# Antibody substitutions at an arginine-rich face of a MerR family regulator

A tyrosine on a helix, with arginines on either side of it in the sequence, marks the site studied here. The target was a MerR family transcriptional regulator from an Anaerolineae bacterium, possibly a single domain of it, and the binder was an antibody Fv.

Target sequence: MYTIGQVGELAQLSRSTLLYYDRIGLLSPSDKSPAGYRLYSEADLARLERIRTYRAAGLSLERIGVLLEADDADHLTQALEARLIALNQEIQQLREQQRLVLDLLGQAPYFIQGRVLDKSSWTALLREAGLDDAALHR

Starting design: VH: QVQLVQSGAEVKKPGSSVKVSCKASGYNFTKYDINWVRQAPGQGLEWMGWIDPKIDVTYYNPKFKGRVTITADKSTSTAYMELSSLRSEDTAVYYCARDDNDSVLAYWGQGTTVTVSS VL: DIVMTQSPDSLAVSLGERATINCRSSQSLQNSDEIDYMEWYQQKPGQPPKLLIYKVSTRASGVPDRFSGSGSGTDFTLTISSLQAEDVAVYYCFHHGLGGGTFGGGTKVEIK

Folding the sequences together gives this model.
């Protein structure tokens, strides 16, 4: 069993965040000490790690709560697919910004053209940023 | 060494918005929460909300009915508080404060005076 | 929501005498977890507040020994054992055990 302070150190979360998770029913301690302190089990830590993982994927706390309560593969799949679509749209917007920066760099030839700024170098940078040939045609 | 430096005083008309900044230095910005507290002239302290900058989670005092938005920019180590639909009773000094895990308001900014008048 | 009620609203105490400030929560903290989320703040005119006491009774760094905190359940006390001139300020209790925070109304402490 773990105190709220121990959980905060392990999960790198503030006490306020953990108290808030308990208040909204997202993560509640399984027990209390004789003195009344919150005690978290190994199962509570596993649930917290799922919350952290979904949060890192960009899901809202409300959506995470629904997913954890439903325990349903269809709801999880739908939420992850919607998140993937949103991410793809953000990547496309960032790719458009990258293309604009490349175009502007081409308009500043003195400083940049004397370096390694040919088209093949920029294409390689885009591929290192995760842009494959299919994404480049969108 | 921990330092919170807030943006300067603001004068606003009723119905507008204000956005106060809080630039943090002397520590790892994402390690600790930033809280916002206000104090109307001659009045007590009123807690407004906090942000955990690591995970971008916020919690607000419901008394503000969604008029408060707290954000953080990790690249500049700066937290922001925006208060919309300003009223004259929103005239106050607004403080940011950082926690230290054992206490919530361990380090305070210098305060930002916001005056709402027509 | 928890309401924190401070008493008295103001307090006049002679130099070197004891000042006692009370803070009461509107409900027992049994539903909010731990009482060690009670804090006391000092604010002098024109300055931001300063942390004095956290976890009910632990003095913050640099706070003189004359400041002490106590209490449990719904009733909490800040005591200044021997009031000094520099202790003239407004004192606030603050509870944060529910993921958000609530200040008491403040107690103005004066010499006399």
């Amino acid at each position: 069993m773990y105190t709220i302070g121990q959980v905060g150190e392990l999960a790198q979360l503030s006490r306020s965040t953990l108290l808030y998770y308990d208040r909204i029913g997202l993560l509640s301690p399984s027990d209390k000490s004789p003195a009344g302190y919150r005690l978290y089990s190994e199962a509570d830590l596993a649930r917290l790690e799922r919350i952290r993982t979904y949060r890192a994927a960009g899901l809202s706390l409300e959506r995470i709560g629904v997913l954890l309560e439903a325990d349903d593969a269809d709801h999880l799949t739908q939420a992850l697919e919607a998140r993937l679509i949103a991410l793809n749209q953000e990547i496309q917007q960032l790719r458009e910004q990258q293309r604009l920066v490349l175009d502007l760099l081409g308009q500043a030839p003195y400083f940049i053209q004397g370096r390694v700024l040919d088209k093949s170098s920029w294409t390689a940078l885009l591929r290192e940023a995760g842009l494959d040939d299919a994404a480049l045609h969108r | 060494q921990v330092q919170l430096v807030q943006s300067g005083a603001e004068v606003k008309k009723p119905g507008s918005s204000v956005k106060v900044s809080c630039k943090a230095s002397g520590y790892n910005f994402t390690k600790y929460d930033i809280n916002w507290v206000r104090q109307a002239p001659g009045q007590g302290l009123e807690w407004m909300g906090w942000i955990d900058p690591k995970i971008d989670v916020t919690y607000y005092n419901p008394k503000f009915k969604g008029r408060v938005t707290i954000t953080a920019d990790k690249s500049t180590s700066t937290a922001y508080m925006e208060l919309s639909s300003l009223r004259s009773e929103d005239t106050a000094v607004y403080y940011c404060a950082r926690d230290d895990n054992d206490s919530v308001l361990a380090y305070w900014g210098q305060g930002t005076t916001v005056t709402v008048s027509s | 929501d928890i309401v924190m009620t401070q008493s008295p609203d103001s307090l006049a105490v002679s130099l070197g005498e004891r000042a006692t400030i009370n803070c009461r929560s509107s409900q027992s903290l049994q539903n909010s977890d731990e009482i060690d989320y009670m804090e006391w703040y000092q604010q002098k005119p024109g300055q931001p507040p300063k942390l004095l006491i956290y976890k009910v009774s632990t003095r913050a760094s640099g706070v003189p020994d004359r400041f002490s905190g106590s209490g449990s359940g719904t009733d909490f006390t800040l005591t200044i054992s021997s009031l000094q001139a520099e202790d003239v300020a407004v004192y606030y209790c603050f509870h944060h055990g529910l993921g958000g925070g609530t200040f008491g109304g403040g107690t103005k402490v004066e010499i006399k």

The structures and the changes in binding all came from a computational model that scored predicted interfaces, and nothing was measured. The prefixes H: and L: denote the heavy and light chains, numbered sequentially along each chain, and target residues carry no prefix.

In the starting model, the tyrosine, Tyr20, was met by H:Trp50, H:Val57 and H:Tyr59 of CDR-H2. Acidic binder residues formed salt bridges around it: H:Asp102 with Arg15, L:Asp1 with Arg23 and L:Asp33 with Arg38. Each variant was built on the running best, initially the starting design, and compared with it.

## 1. H:Ile55→Met

H:Ile55→Met, in CDR-H2, left the score about level. Isoleucine had rested against Leu13 while its backbone hydrogen-bonded to Arg55. The longer, flexible methionine kept both interactions and also lay against Arg52 and Arg55. The extra reach brought no evident benefit, and the substitution was not kept.

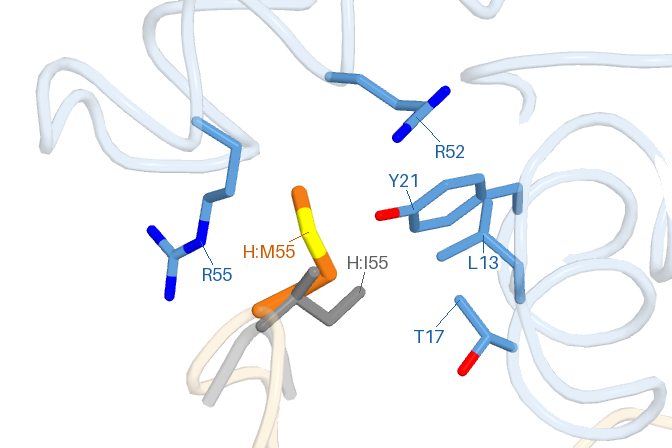
H:Ile55→Met with Leu13, Arg52 and Arg55, showing the old side chain in gray, the new one in orange and target residues in blue. Dashes in these pictures mark polar contacts in a single prediction; the description keeps to bonds found in a majority of the models.

## 2. H:Asp33→Ser/H:Ile55→Tyr/L:Gly97→Leu

The variant H:Asp33→Ser/H:Ile55→Tyr/L:Gly97→Leu was far inferior by the score. No reliable binding arrangement emerged, so its contacts were unknown. It shortened the CDR-H1 side chain that had hydrogen-bonded to Ser14, put a large ring beside Leu13, and added bulk where a CDR-L3 glycine had grazed Leu19 and Arg38. Any of these could have been responsible.

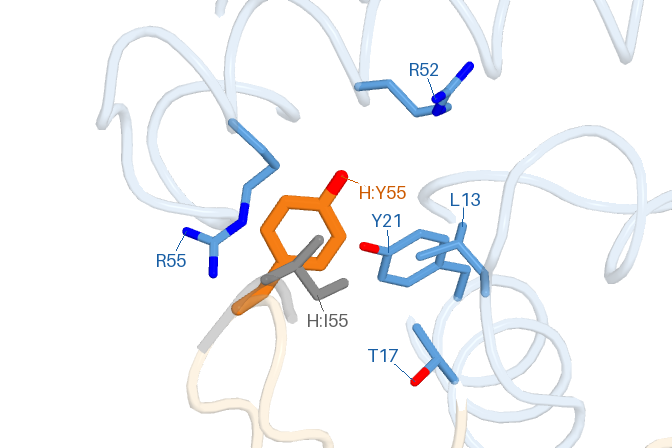
H:Ile55→Tyr with Leu13, Thr17, Tyr21, Arg52 and Arg55.

## 3. H:Lys54→Glu/H:Val57→Ala/L:Gly97→Leu

With H:Lys54→Glu/H:Val57→Ala/L:Gly97→Leu, the design was much inferior to the running best and could not be placed with confidence. In CDR-H2, the lysine had lain against Gln12, and the valine against Tyr20 and Leu61. Alanine would cover less of that hydrophobic patch, but its effect could not be separated from the charge reversal or the added leucine.

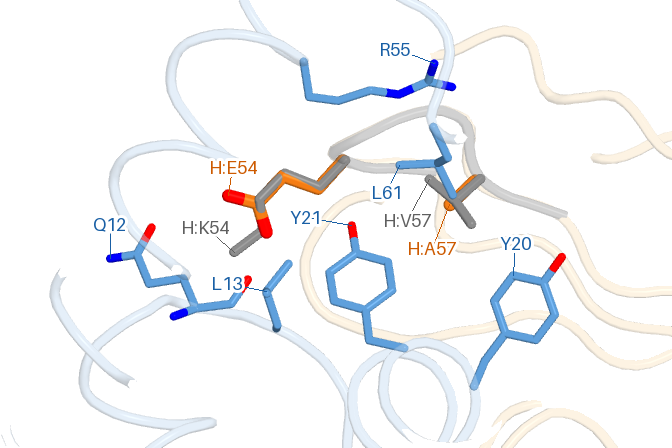
H:Lys54→Glu/H:Val57→Ala, laid onto the earlier design's pose, with Gln12, Tyr20, Arg55 and Leu61.

## 4. H:Asp33→Ser/L:Ser32→Asp/L:Asp33→Gly

H:Asp33→Ser/L:Ser32→Asp/L:Asp33→Gly proved inferior by the score, and its position on the target was uncertain. In CDR-L1, L:Asp33 had engaged both the charge and the backbone of Arg38, which L:Ser32 only brushed. Moving the carboxylate one position along may have spoiled that geometry, although the heavy-chain partner of Ser14 changed as well.

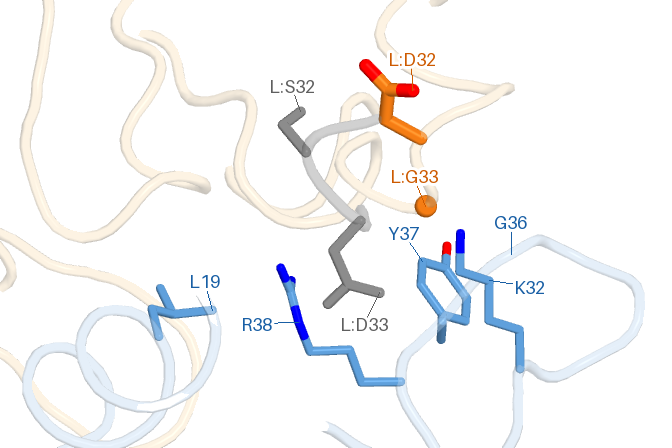
L:Ser32→Asp/L:Asp33→Gly with Lys32, Gly36, Tyr37 and Arg38.

## 5. H:Asp56→Ser/L:Tyr37→Ile/L:Gly99→Thr

For H:Asp56→Ser/L:Tyr37→Ile/L:Gly99→Thr, the score was inferior, and no dependable complex was predicted. The CDR-L1 tyrosine had hydrogen-bonded to Arg15 and lain against it and Leu19, and isoleucine offers no flat aromatic face to an arginine. H:Asp56 had met Arg55 through its backbone, while L:Gly99 had sat just within reach of Ser16, Leu19 and Tyr20. Losing the ring and crowding the glycine site were both plausible causes.

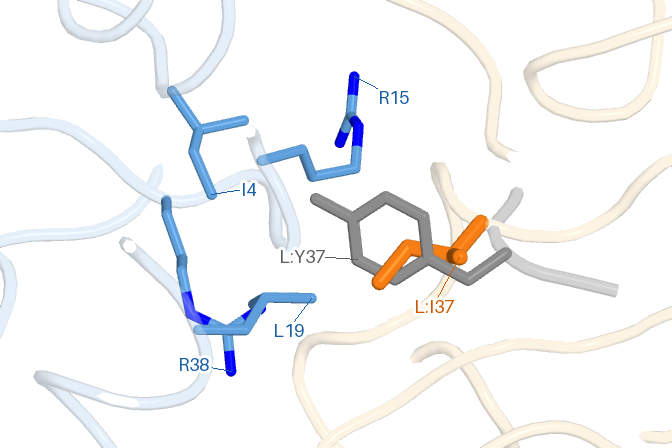
L:Tyr37→Ile with Ile4, Arg15, Leu19 and Arg38.

## 6. H:Ile55→Thr

H:Ile55→Thr was neither superior nor inferior by the score. The smaller, polar threonine left Leu13 but retained the backbone hydrogen bond to Arg55. Elsewhere, the bond from H:Asp52 to Thr17 and the close fit of L:Asp33 against Arg38 were lost, while L:Ser32 met the target's Tyr37 and L:Lys55 moved away from the like-charged Arg15. Heavy-chain position 55 thus appeared tolerant, perhaps because its hydrogen bond used the main chain. The starting design remained the running best.

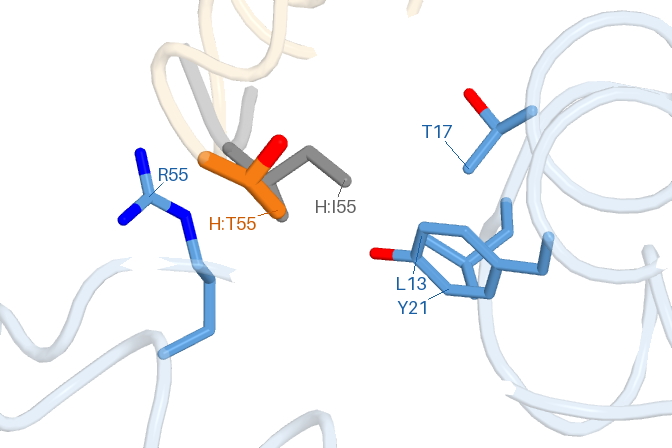
H:Ile55→Thr with Leu13, Thr17, Tyr21 and Arg55.

## 7. H:Asp99→Ile/L:Ser32→Thr/L:Tyr37→Arg

The combination H:Asp99→Ile/L:Ser32→Thr/L:Tyr37→Arg was inferior to the running best and yielded no trustworthy pose. The CDR-H3 aspartate and the CDR-L1 serine had made only marginal contact, with Ser14 and Arg38 respectively. The new arginine replaced the ring beside Arg15 with a positive charge, so repulsion was a reasonable but untested explanation.

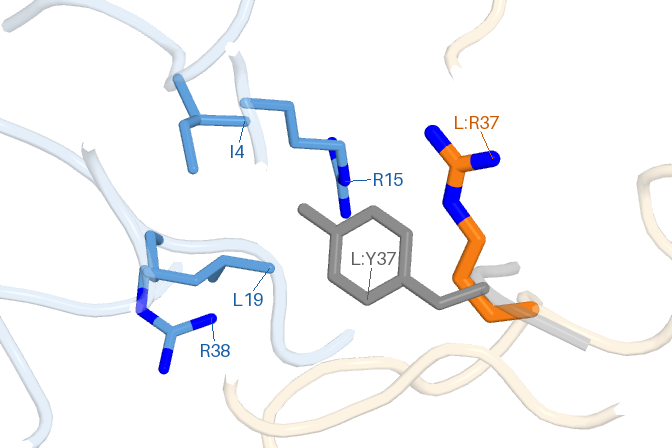
L:Tyr37→Arg with Ile4, Arg15, Leu19 and Arg38.

## 8. H:Trp50→Gln

On its own, H:Trp50→Gln made the design far inferior by the score, and the model no longer settled on a binding mode. The indole had spanned Ser16, Thr17 and Tyr20 on the target helix. Glutamine is smaller, more polar and more flexible, and presumably could not replace that broad, rigid surface.

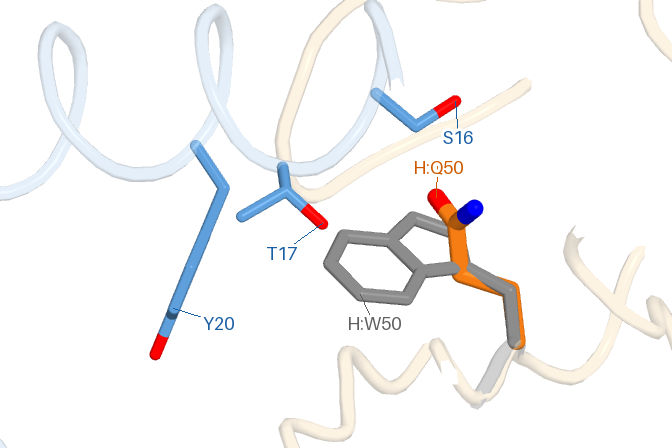
H:Trp50→Gln, laid onto the earlier design's pose, with Ser16, Thr17 and Tyr20.

## 9. H:Thr58→Ser/L:Gly97→Leu

H:Thr58→Ser/L:Gly97→Leu gave an inferior score, with no well-defined placement. The CDR-H2 threonine had only skimmed Tyr20, and serine removed just a methyl group. Suspicion therefore fell on the leucine, which was shared with variants 2 and 3 and may have crowded Leu19 or reshaped CDR-L3. It was never tested alone.

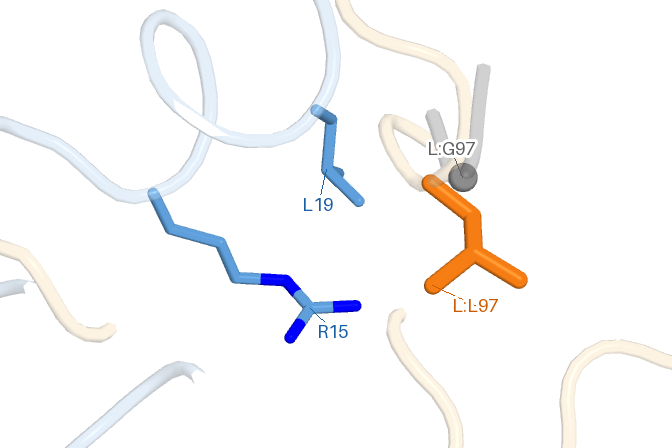
L:Gly97→Leu with Arg15 and Leu19.

## 10. L:Leu98→Tyr

L:Leu98→Tyr, in CDR-L3, was superior by the score and became the running best. Leucine had engaged Arg23 through a backbone hydrogen bond, whereas tyrosine lay directly against that residue. An aromatic ring can cover an arginine's aliphatic stem and interact with its flat, charged tip, which probably explained the predicted gain.

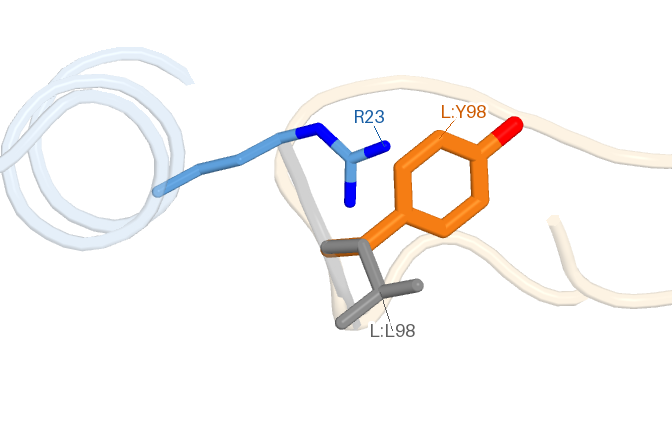
L:Leu98→Tyr with Arg23.

## 11. L:Asn31→Thr/L:Tyr98→Pro

The pair L:Asn31→Thr/L:Tyr98→Pro was inferior to the new running best. In CDR-L1, the asparagine's faint contact with Lys32 and Gly36 gave way to no consistent contact. Proline reached Arg23 only through a backbone hydrogen bond, as leucine once had, and L:His96 now met Ser16. The result was consistent with the value of the ring at position 98, though the threonine may have contributed.

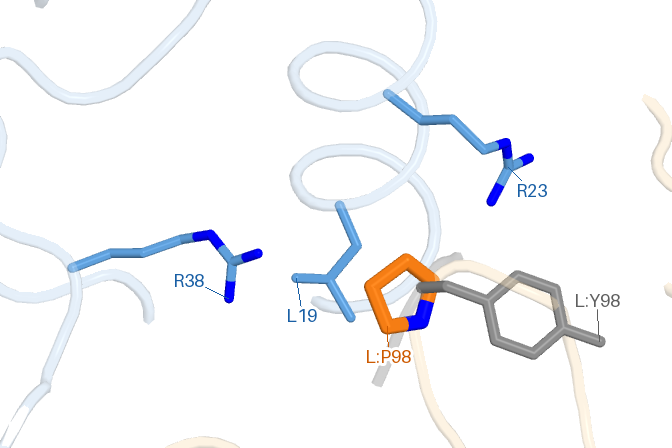
L:Tyr98→Pro with Leu19, Arg23 and Arg38.

## 12. H:Ile55→Leu/L:Tyr37→Phe

By the score, H:Ile55→Leu/L:Tyr37→Phe was superior, and both substitutions joined L:Tyr98 in the running best. Leucine shifted its side-chain contact from Leu13 to Arg55 and kept the backbone hydrogen bond. Phenylalanine stayed against Arg15 and Leu19 but gave up the hydrogen bond to Arg15, and H:Asp52 lost its bond to Thr17. The hydroxyl was thus dispensable in this setting, but neither substitution could be credited separately.

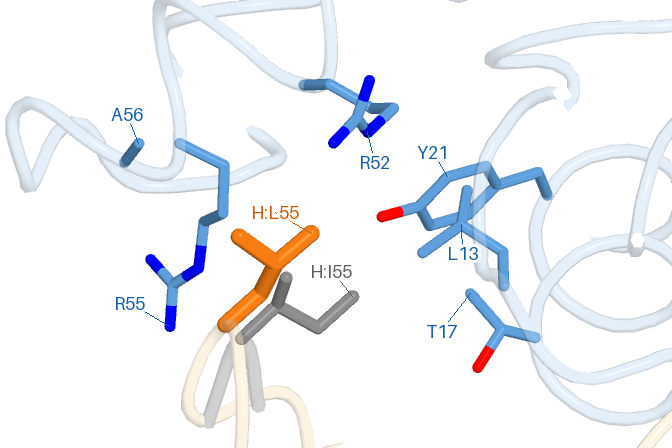
H:Ile55→Leu with Leu13, Arg52, Arg55 and Ala56.

## 13. L:Gly97→Tyr

The single substitution L:Gly97→Tyr was inferior by the score. Glycine had lain at the edge of Leu19 and Arg38, whereas tyrosine made only glancing contact with Arg23. H:Asp52 regained Thr17, H:Leu55 reached Leu13 and L:His96 met Ser16, but the salt bridge from H:Asp102 to Arg15 disappeared. The ring seemed to shift the interface while adding little contact of its own.

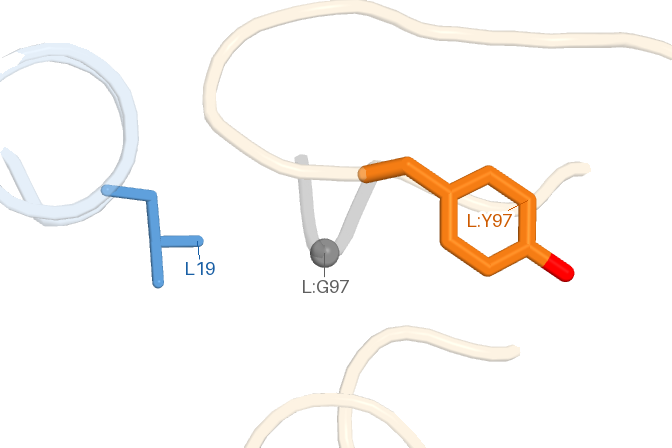
L:Gly97→Tyr with Leu19.

## 14. H:Asp52→Phe/H:Val57→Ile/L:Asn31→Asp

H:Asp52→Phe/H:Val57→Ile/L:Asn31→Asp was inferior by a wide margin. In CDR-H2, phenylalanine settled against Leu13 and Ser14, where aspartate had only brushed Leu13 and Thr17. Isoleucine kept Leu61 but exchanged Tyr20 and Arg55 for Tyr21, while light-chain position 31 remained peripheral.

H:Leu55 no longer lay against Arg55, and H:Asp56 lost its backbone bond to that residue. New hydrogen bonds from H:Asp33 to Ser16 and from L:Tyr98 to Arg23 did not compensate. The larger side chain at position 57 may have pushed the loop away from Arg55.

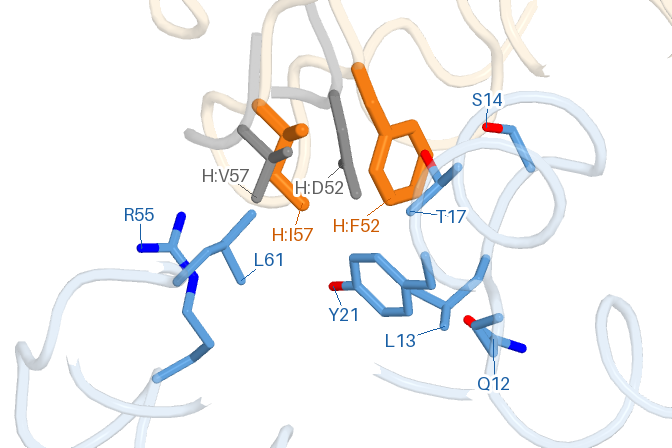
H:Asp52→Phe/H:Val57→Ile with Leu13, Ser14, Tyr21, Arg55 and Leu61.

## 15. H:Asp52→Phe/L:His96→Gln/L:Gly97→Tyr

The score for H:Asp52→Phe/L:His96→Gln/L:Gly97→Tyr was superior, and all three were carried forward. Phenylalanine again covered Leu13 and Ser14, this time with H:Val57 retained and H:Leu55 extending to Leu13 and Arg52. In CDR-L3, glutamine hydrogen-bonded to Ser16, where histidine had only grazed Leu19, and the backbone of L:Tyr97 bonded to Arg23. H:Asp33 also gained a bond to Ser16.

The H:Asp102 salt bridge was lost as in variant 13, so its loss alone was unlikely to explain that result, although here L:Lys55 also withdrew from the like-charged Arg15. Both aromatic substitutions had appeared in inferior variants, which suggested that their value depended on the accompanying residues.

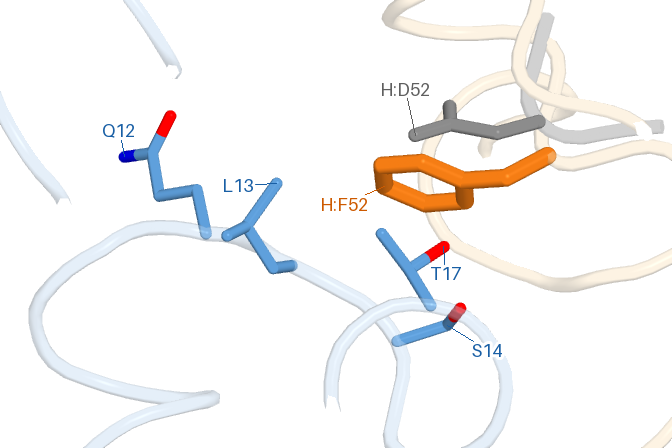
H:Asp52→Phe with Gln12, Leu13, Ser14 and Thr17.

## 16. H:Trp50→His/L:Tyr98→Trp/L:Gly99→Leu

H:Trp50→His/L:Tyr98→Trp/L:Gly99→Leu was greatly inferior by the score, with no credible docking arrangement. It shrank the ring over Ser16, Thr17 and Tyr20, enlarged the one that by then lay against Asp22 and Arg23, and added bulk near Leu19. Variant 8 made the loss of H:Trp50 a likely contributor, without excluding the other two.

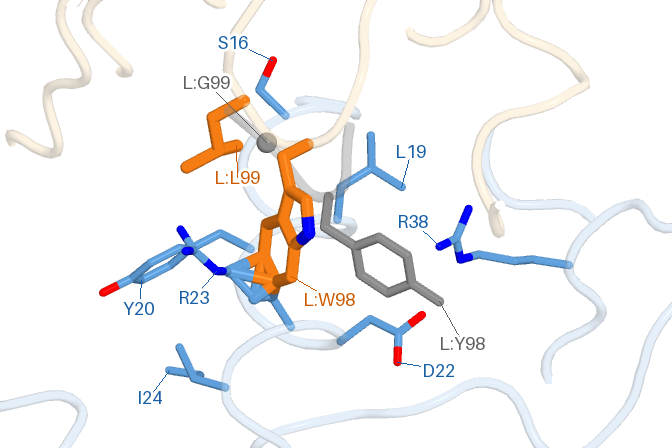
L:Tyr98→Trp/L:Gly99→Leu with Ser16, Leu19, Tyr20, Asp22 and Arg23.

## The resulting design and the target's preferences

Variant 15 was the best overall. It carried H:Asp52→Phe/H:Ile55→Leu/L:Tyr37→Phe/L:His96→Gln/L:Gly97→Tyr/L:Leu98→Tyr and was far superior to the starting design by the score, with a predicted interface of moderate confidence.

Final design: VH: QVQLVQSGAEVKKPGSSVKVSCKASGYNFTKYDINWVRQAPGQGLEWMGWIFPKLDVTYYNPKFKGRVTITADKSTSTAYMELSSLRSEDTAVYYCARDDNDSVLAYWGQGTTVTVSS VL: DIVMTQSPDSLAVSLGERATINCRSSQSLQNSDEIDFMEWYQQKPGQPPKLLIYKVSTRASGVPDRFSGSGSGTDFTLTISSLQAEDVAVYYCFHQYYGGGTFGGGTKVEIK

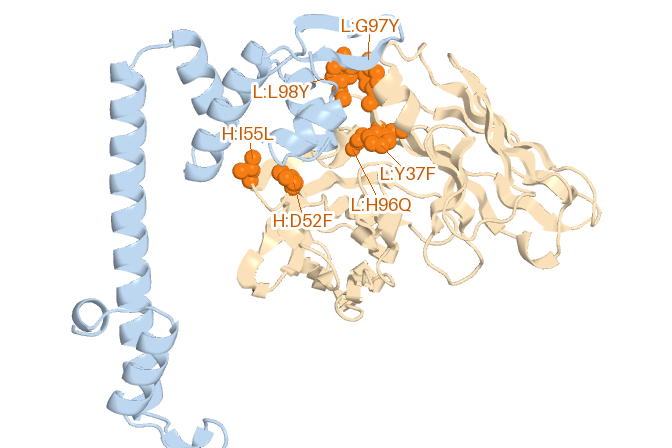
The whole final complex, with the target in pale blue, the binder in pale orange and side chains that differ from the start as orange spheres.

The predictions favored aromatic surfaces against this site. The firmest evidence, from single substitutions, supported H:Trp50 across Ser16, Thr17 and Tyr20, and L:Tyr98 against Arg23. H:Tyr59 also met Tyr20 and Arg23, while L:Phe37 against Arg15 and H:Phe52 over Leu13 and Ser14 were supported only in combination. Around these rings, the preferred design placed carboxylates at Arg38 (L:Asp33 and L:Glu34) and Arg23 (L:Asp1), and hydrogen-bonding side chains at Ser16 (H:Asp33 and L:Gln96). It held Arg55 through the backbone of H:Leu55 and H:Asp56, with a compact valine alongside at position 57.

The predictions argued most clearly against replacing H:Trp50 with a smaller, polar residue, and against adding L:Tyr97 without its accompanying substitutions. Weaker evidence, from combined variants, disfavored a non-aromatic residue at light-chain position 37, removal of L:Asp33, resizing of H:Val57, leucine at light-chain position 97 and added bulk at L:Gly99.